Interviewer: How does a small helical binder grip a surface where greasy side chains lie among charged ones? That is the problem posed by this cyclic nucleotide-binding protein from Nitrospirota.

The target is: MRKIVDKLKFSAGDLVVKEGSFGDSIYLILSGTVEISKNVKGKKAVIAILEKGAIIGELSFIDKKPRPASGRAISDVEIGVIDKEFIDSEINKMSYEFSLLLNALAERLRTTIEEYAALKAEHERLKEKIGIASRAEKP

The starting binder, a 79-residue minibinder, is: QDDIKEFIQQLIELLIKFEEKIAELLEEAEYLYYKHRDDYDPDRDPESERDERFARYFAAERRAEANYWLRRLLDLLFQ

In silico complex, binder last:
């Protein structure tokens, strides 16, 4: 039972959420494709491609911390804005144990995303080094 | 049916996907290392190969920890 209180449209190239910004809106992708990325030492690391049915912004909503990654439309995109007051109400009805579990899951997911982005950036650097080494073999 | 349970399940699925992506990157890094190791230094020492094996071991331990945690969460939510 998803409660959508607004709909927003984006064109390819438009930023849906920005890494490091403060916001707790939750979006549902109704159509199109959104690229999720992080800045790792000045380089963009693409960490996910999300399509219809995916949710954006859930971590910042749960733990009230800045957006962990940027989301950019790479097609025409329509999103639904989910009623955060309804979800907050349902979370407040949860037992203390479930509240701890939800926050632990959010923290684990942030850590895992950070780790993946860093590893992906290093992996791309390794591939560049291999390409340079291969060229050097042929003087 | 429960919107909160669906929400938590989607978060767990997302976490599993990222753990799988990490595992894939580490496997590819190992493949590229062994494919190209003879291109760098024919006199490479054993300590360099041991460091790569430690990296692989550390990644496997991280994955096992993540899978244990995810299983505990699923047991809690769907018992």
């Amino acid at each position: 039972m998803r409660k959508i209180v607004d709909k927003l449209k984006f064109s390819a190239g438009d930023l849906v959420v920005k890494e490091g910004s403060f916001g707790d809106s939750i979006y549902l992708i109704l159509s199109g494709t959104v690229e999720i990325s992080k800045n790792v030492k000045g380089k963009k690391a693409v960490i996910a491609i999300l399509e219809k049915g995916a949710i954006i912004g859930e971590l910042s909503f749960i733990d009230k911390k800045p957006r962990p990654a940027s989301g950019r439309a790479i097609s025409d995109v329509e999103i639904g804005v989910i009623d955060k007051e309804f979800i907050d109400s349902e979370i407040n009805k949860m037992s203390y144990e479930f509240s701890l579990l939800l926050n632990a899951l959010a923290e684990r997911l942030r850590t895992t995303i950070e780790e993946y982005a860093a590893l992906k950036a290093e992996h791309e650097r390794l591939k560049e080094k291999i390409g340079i080494a291969s060229r050097a073999e042929k003087p | 049916q429960d919107d909160i349970k669906e929400f938590i399940q989607q978060l767990i699925e997302l976490l599993i996907k990222f753990e799988e992506k990490i595992a894939e990157l580490l496997e590819e890094a190992e493949y590229l290392y062994y494919k190209h190791r003879d291109d760098y230094d024919p006199d490479r020492d054993p300590e360099s190969e041991r460091d790569e094996r430690f990296a692989r071991y550390f990644a496997a331990e991280r994955r096992a920890e993540a899978n244990y945690w995810l299983r505990r969460l699923l047991d809690l939510l769907f018992q």

Designer: It lays its first helix along the target, with some help from its second. Every structure and verdict here comes from computation, with no affinity measured. Each candidate makes substitutions in the current lead, initially the starting binder, and is compared with it.

Interviewer: Take Asp3 to Glu, Lys21 to Arg and Leu32 to Ser. The originals touch target Met1, Tyr116 and Lys127, respectively. Is this likely to make the binder stickier?

Designer: No, likely less sticky. The complex has no reliable predicted arrangement, so contacts cannot tell us which substitution is responsible.

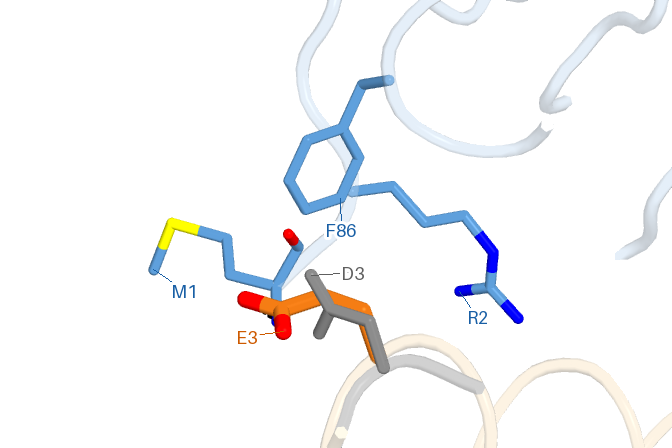
Asp3 to Glu near target Met1, Arg2 and Phe86, with the old side chain gray, the new one orange and target residues blue. Throughout, dashed lines are the polar contacts of just the one model drawn; the text counts only contacts that most of the models share.

Interviewer: Binder Glu6 has no lasting contact with the target. Assess whether Glu6 to Lys damages binding.

Designer: It doesn't; predicted binding is stable. The lysine only grazes target Arg2, probably too peripheral a contact for the charge reversal to matter.

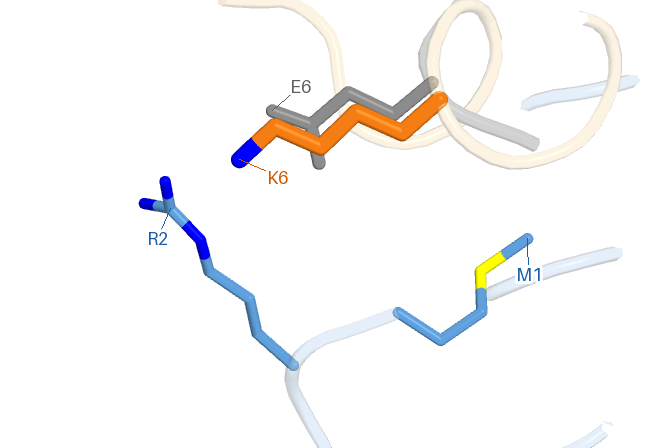
Glu6 to Lys near target Met1 and Arg2.

Interviewer: Binder Leu14 rests against target Leu109. Is Leu14 to Lys likely to be harmful?

Designer: No, likely highly beneficial, and this becomes the current lead. Lysine keeps the Leu109 contact while forming a salt bridge with target Glu58 and a hydrogen bond to the backbone of target Ile55. Its carbon chain apparently does leucine's job, while its charged tip reaches partners that leucine cannot satisfy.

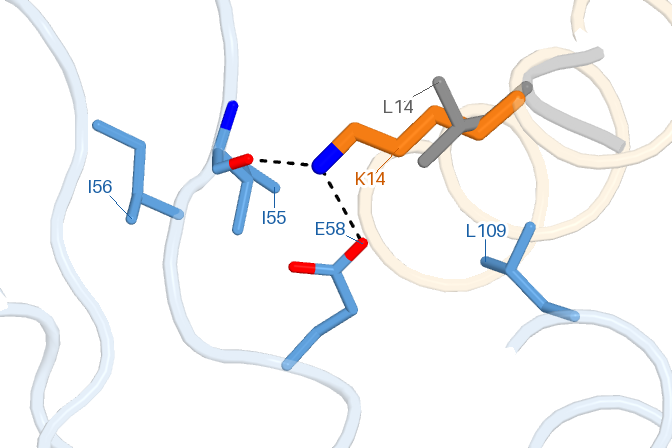
Leu14 to Lys among target Ile55, Ile56, Glu58 and Leu109.

Interviewer: On the binder's second helix, Arg63 forms a salt bridge with target Glu115. Say we engineered Arg63 to Gly. Gain, loss, or no real change?

Designer: No real change is predicted, although the bridge disappears. It may be worth little because water competes well for exposed charges.

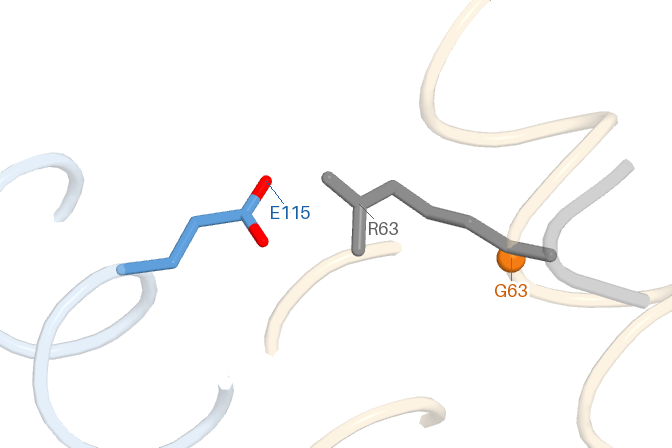
Arg63 to Gly beside target Glu115.

Interviewer: Binder Lys21 touches target Tyr116 and hydrogen-bonds to the Ile47 backbone, while binder Ala29 just brushes target His123. Would I regret ordering Lys21 to Gly with Ala29 to Met?

Designer: No, predicted binding improves, and both enter the current lead. Glycine gives up the hydrogen bond, but methionine reaches target Leu119, Glu122, His123 and Leu126. Filling that space plausibly outweighs the loss, though neither substitution is tested alone.

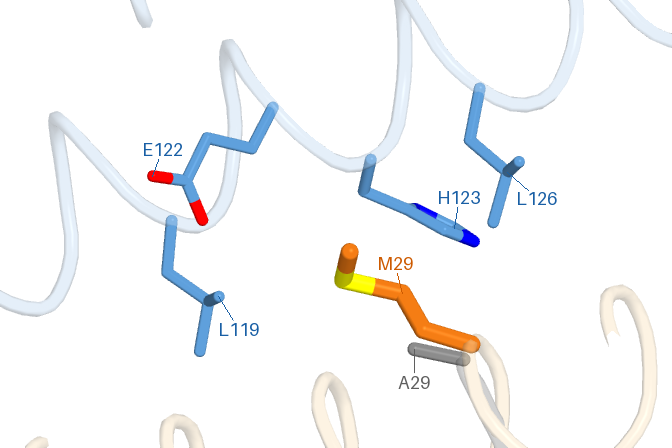
Ala29 to Met among target Leu119, Glu122, His123 and Leu126.

Interviewer: Consider Ile4 to Val, Ile22 to Pro and Leu70 to Ala. Ile4 meets target Glu90 and Ile91; Ile22 meets Glu115, Tyr116 and Leu119; Leu70 meets Leu105. Is the binder likely to get stickier?

Designer: No, likely far less sticky. Valine keeps only Glu90, proline keeps only Tyr116, and alanine loses touch. Proline is my main suspect, since it cannot donate the backbone hydrogen bond a helix needs, but the effects are entangled.

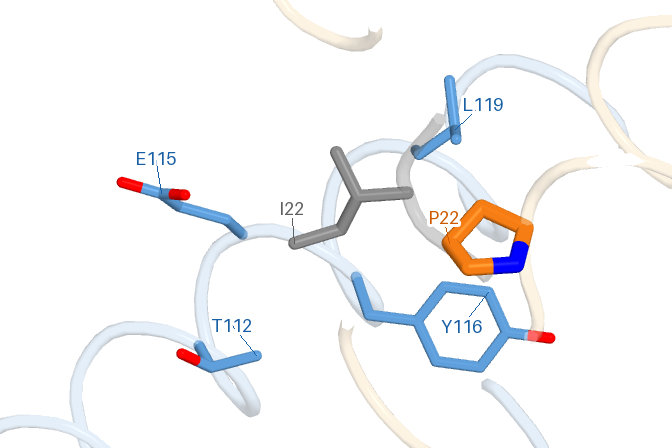
Ile22 to Pro near target Thr112, Glu115, Tyr116 and Leu119.

Interviewer: Binder Asp3 now touches target Met1 and Phe86 and hydrogen-bonds to the Arg2 backbone. Binder Glu28 lies against target His123. Assess whether Asp3 to Glu with Glu28 to Leu damages binding.

Designer: It does; predicted binding suffers. Leucine still meets His123, but Glu3 retains only Phe86. The shorter aspartate may fit the target's chain end better, though I cannot clear the leucine of blame.

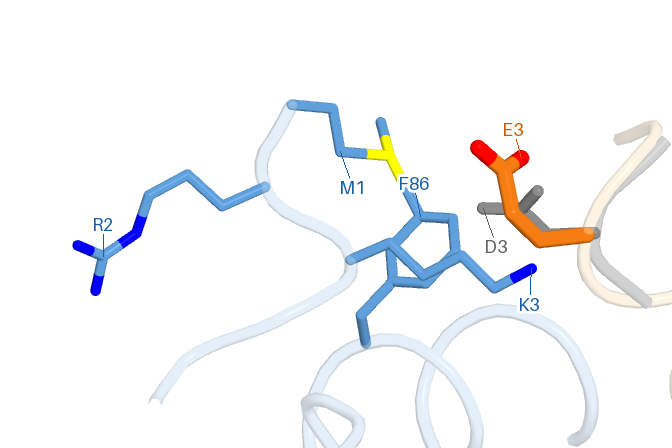
Asp3 to Glu near target Met1, Arg2, Lys3 and Phe86.

Interviewer: Binder Phe18 nestles among target Ile47, Leu109, Ile113 and Tyr116, and binder Gly21 skims Tyr116. Is Phe18 to Tyr with Gly21 to Lys likely to be harmful?

Designer: No, likely neutral. Tyrosine keeps the same neighbours, and lysine recovers its hydrogen bond to the Ile47 backbone. Unless the effects cancel, that bond adds little, which hints that Met29 drives the earlier gain.

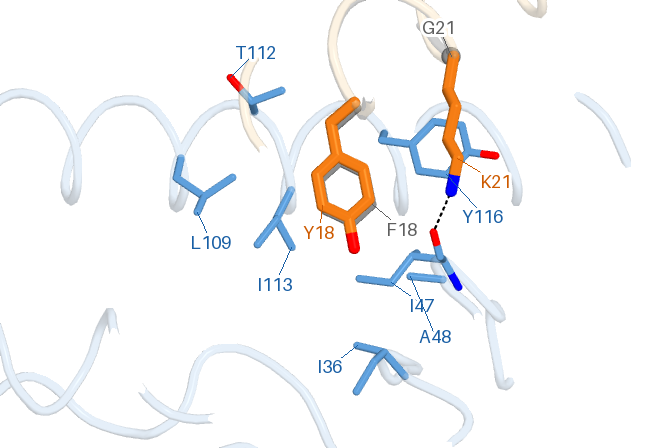
Phe18 to Tyr and Gly21 to Lys near target Ile47, Leu109, Ile113 and Tyr116.

Interviewer: Binder Leu26 touches target Leu119. With Leu26 to Tyr, is it gain, loss, or no real change?

Designer: No real change in predicted binding. The ring meets the same leucine and finds no further partner, so its extra bulk seems to go unused.

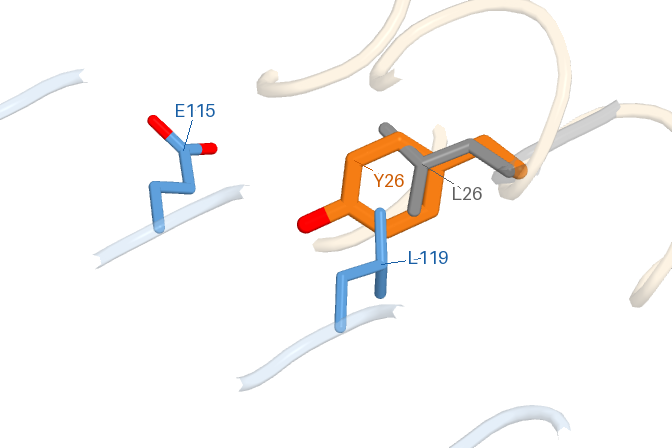
Leu26 to Tyr near target Glu115 and Leu119.

Interviewer: Would I regret ordering Leu26 to Val with Arg63 to Trp? The originals provide that Leu119 contact and the bridge to target Glu115.

Designer: Not really; predicted binding is about the same. Valine still reaches Leu119, while tryptophan finds no stable partner. Both positions look permissive.

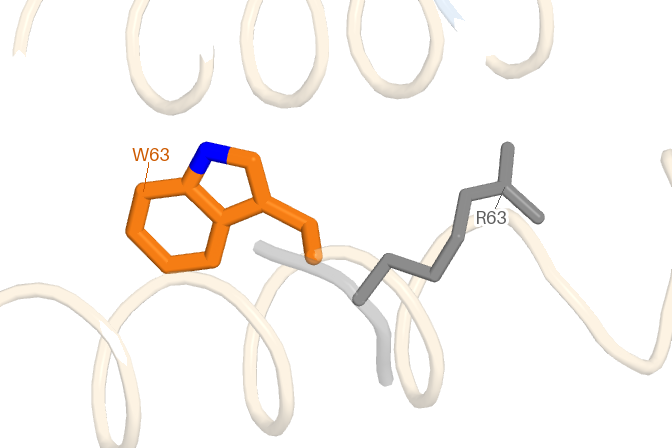
Arg63 to Trp, with the old binder laid onto the new pose and no target residue close enough to draw.

Interviewer: Binder Leu15 lies against target Arg108, Leu109 and Thr112, and Met29 against target Leu119, Glu122, His123 and Leu126. Is Leu15 to Lys with Met29 to Tyr likely to make it stickier?

Designer: No, likely less sticky. Lysine adds a hydrogen bond to Thr112 and tyrosine one to Glu122, but tyrosine misses Leu119, and binder Lys14 loses Leu109. Poorer nonpolar packing could explain it, as could placing a positive charge beside Arg108.

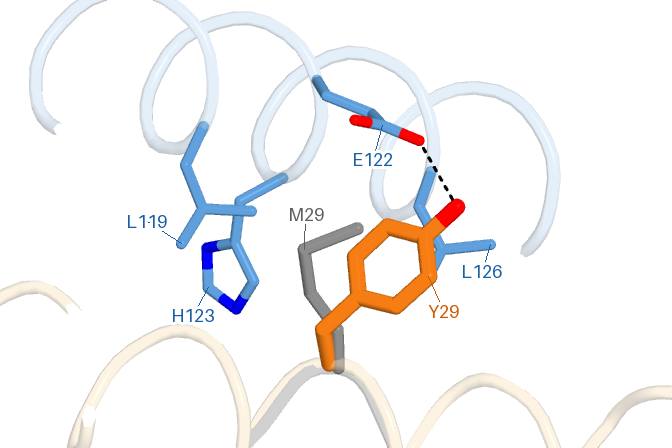
Met29 to Tyr near target Leu119, Glu122, His123 and Leu126.

Interviewer: Binder Phe7 contacts target Ile26, Glu58, Phe61 and Ile62. Assess whether Phe7 to Ile damages binding.

Designer: It doesn't; predicted binding holds steady. Isoleucine trades those neighbours for target Ile87, while binder Asp3 picks up Ile87 and binder Ile4 picks up target Met94. That repacking may compensate for the missing ring.

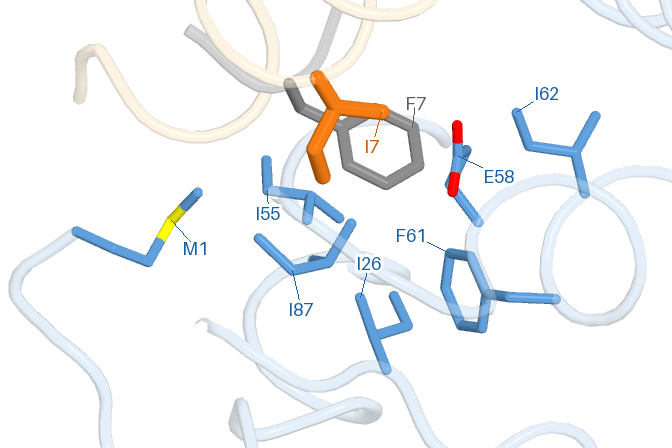
Phe7 to Ile near target Ile26, Glu58, Phe61, Ile62 and Ile87.

Interviewer: Take Ile4 to Val, Leu25 to Thr and His36 to Tyr. Ile4 touches target Glu90 and Ile91; Leu25 touches Tyr116, Leu119, Lys120 and His123; His36 touches Ile130. Is this likely to be harmful?

Designer: No, likely beneficial, and all three join the current lead. Valine adds target Phe98, threonine keeps only Leu119 and His123, and tyrosine stays on Ile130. Binder Ile8 also gains target Leu105, and binder Phe18 gains target Ala48. Smaller side chains may let the helix settle differently, but no single substitution can claim the credit.

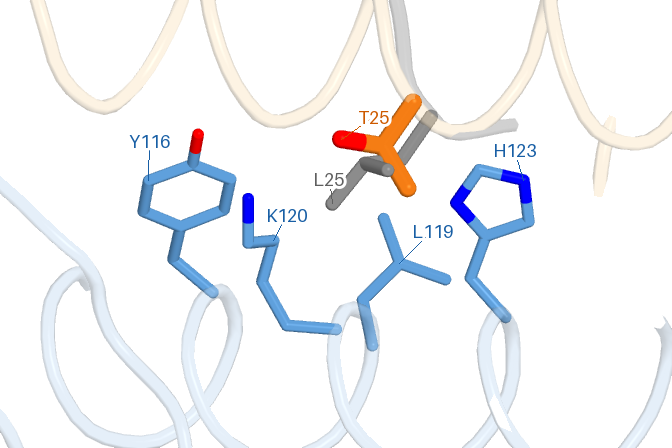
Leu25 to Thr near target Tyr116, Leu119, Lys120 and His123.

Interviewer: Say we engineered Leu15 to Asn, replacing the leucine against target Arg108, Leu109 and Thr112. Gain, loss, or no real change?

Designer: A predicted loss. Asparagine hydrogen-bonds to Arg108 and the backbone of target Leu105, but leaves Thr112, and binder Ile8 loses target Leu102 and Leu105. The new bonds probably fail to repay the cost of stripping water from a polar group and giving up leucine's packing.

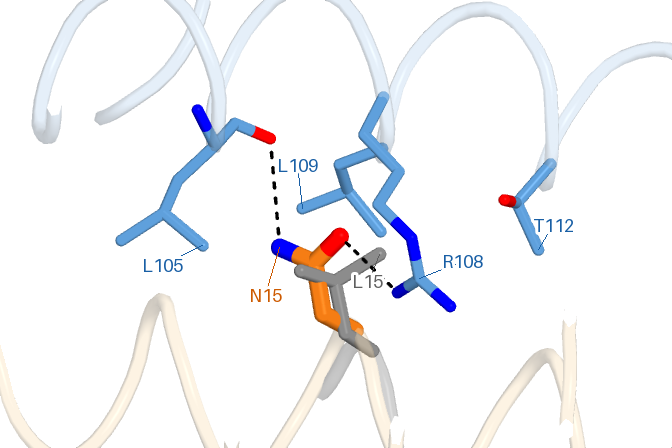
Leu15 to Asn among target Leu105, Arg108, Leu109 and Thr112.

Interviewer: Binder Ile8 meets target Phe98, Leu101, Leu102 and Leu105. Binder Phe18 meets target Ile47, Ala48, Leu109, Ile113 and Tyr116. Would I regret ordering Ile8 to Ala with Phe18 to His?

Designer: Not really; predicted binding is essentially unchanged. Alanine only grazes Phe98 and Leu102, while histidine touches Ile47, Leu109, Thr112 and Tyr116. A flat ring may suffice at position 18, but the contacts don't explain why shrinking Ile8 is tolerated.

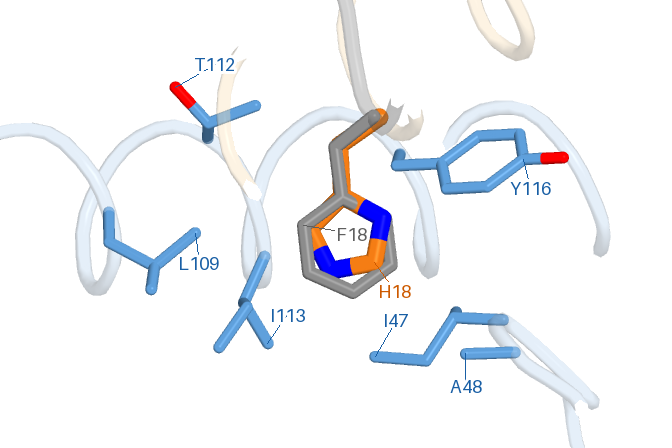
Phe18 to His near target Ile47, Leu109, Thr112, Ile113 and Tyr116.

Interviewer: Is Leu15 to Asp with Ile22 to Met likely to make it stickier? Leu15 sits on target Arg108, Leu109 and Thr112, and Ile22 on Glu115, Tyr116 and Leu119.

Designer: No, likely much less sticky. Methionine keeps isoleucine's neighbours, and aspartate even forms a salt bridge with Arg108 and a hydrogen bond to Thr112. I suspect the cost of burying a charge beside Leu109, since asparagine alone is also unfavorable there, though methionine may contribute.

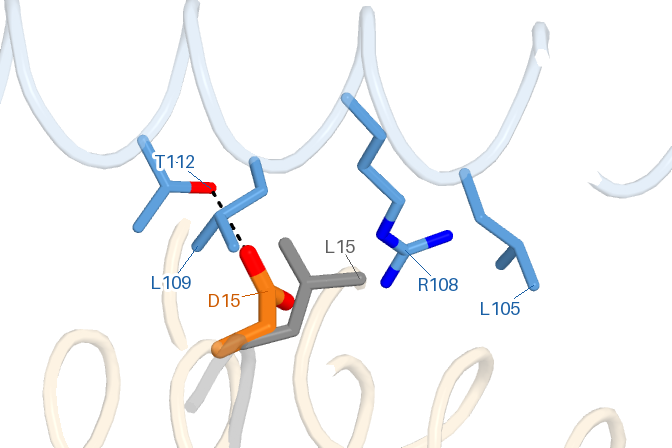
Leu15 to Asp among target Leu105, Arg108, Leu109 and Thr112.

Interviewer: Assess whether Phe7 to Ile, Ile12 to Val and Ile22 to Met damage binding. Phe7 touches target Met1, Ile26, Glu58, Phe61 and Ile62; Ile12 touches Leu105; Ile22 touches Glu115, Tyr116 and Leu119.

Designer: They do; predicted binding suffers. Ile7 meets only Met1 and Ile87, Val12 loses Leu105, and Met22 keeps the old contacts. Binder Ile8 also slips off Leu105. Thinner packing is a plausible cause, though Ile7 alone is tolerated in an earlier lead.

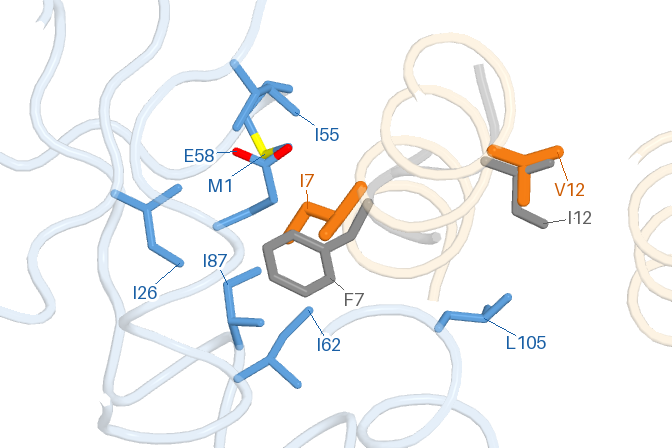
Phe7 to Ile and Ile12 to Val near target Met1, Ile26, Glu58, Ile62, Ile87 and Leu105.

Interviewer: Binder Asp2 has no settled partner, while Lys14 engages target Ile55, Glu58 and Leu109. Is Asp2 to Gln with Lys14 to Val likely to be harmful?

Designer: Yes, likely harmful. Glutamine also finds no partner, and valine keeps only Leu109. Losing the salt bridge and backbone hydrogen bond is the probable cause, consistent with lysine's advantage over leucine here.

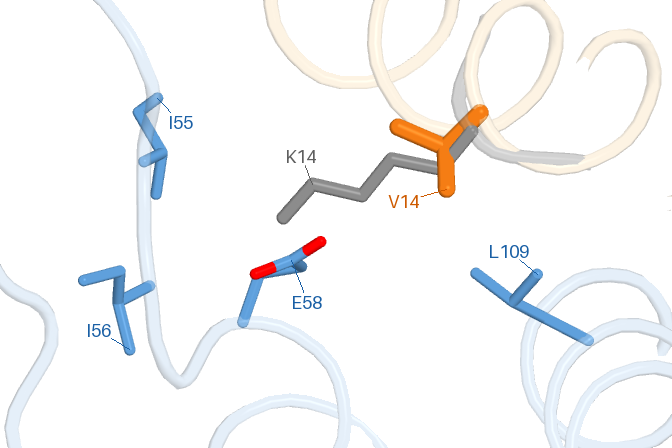
Lys14 to Val among target Ile55, Ile56, Glu58 and Leu109.

Interviewer: Binder Leu11 rests on target Leu105. With Leu11 to Ile, is it gain, loss, or no real change?

Designer: No real change is expected. Isoleucine keeps Leu105 and also touches target Glu58, so either nonpolar shape seems to serve.

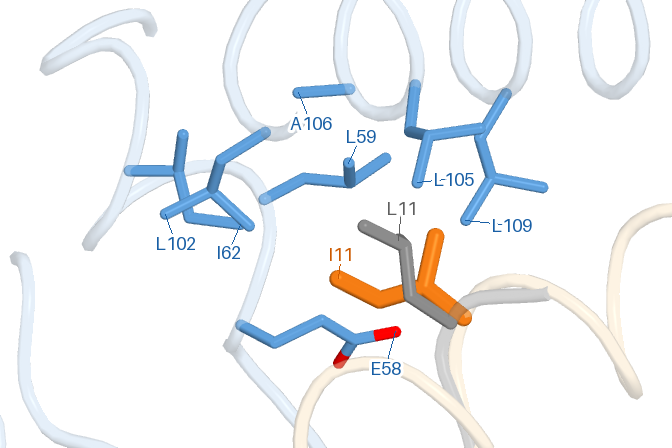
Leu11 to Ile near target Glu58, Ile62, Leu105 and Leu109.

Interviewer: Which design comes out best overall?

Designer: The one carrying Ile4 to Val, Leu14 to Lys, Lys21 to Gly, Leu25 to Thr, Ala29 to Met and His36 to Tyr. It is predicted to bind far better than the starting binder, with a confidently modelled interface.

Its sequence is: QDDVKEFIQQLIEKLIKFEEGIAETLEEMEYLYYKYRDDYDPDRDPESERDERFARYFAAERRAEANYWLRRLLDLLFQ

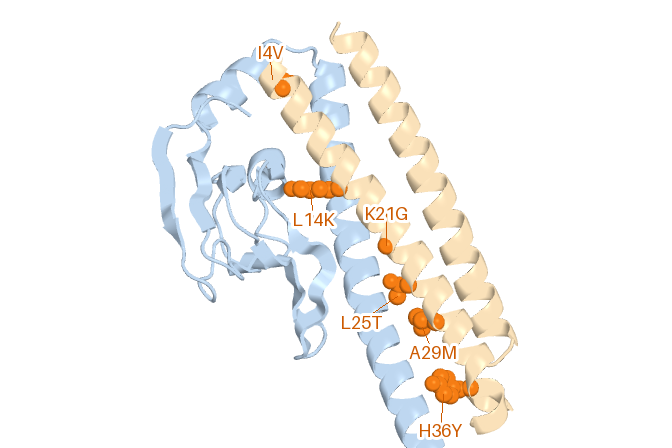
The whole final complex, with the target pale blue, the binder pale orange and side chains that differ from the start as orange spheres.

Interviewer: So what does this target want from a binder?

Designer: The predictions favor a helix with a largely nonpolar face and a precisely placed charge: lysine at binder position 14, reaching target Glu58 and the Ile55 backbone. Next door, at 15, they favor leucine against target Leu109. Every candidate with a polar residue there fares worse, despite new hydrogen bonds.

Nonpolar binder residues at 4, 7, 8, 11 and 12 cover the patch around target Ile62, Phe98 and Leu105, with some latitude in size. A ring at 18 and isoleucine at 22 meet target Tyr116, and methionine at 29 extends the contact to target Leu126, though its benefit is inferred from combined substitutions. Binder positions 6, 26 and 63 appear forgiving.

The predictions argue against proline within the binding helix, trimming several packing residues at once, and trading a snug nonpolar contact for a polar bond merely because a partner is within reach.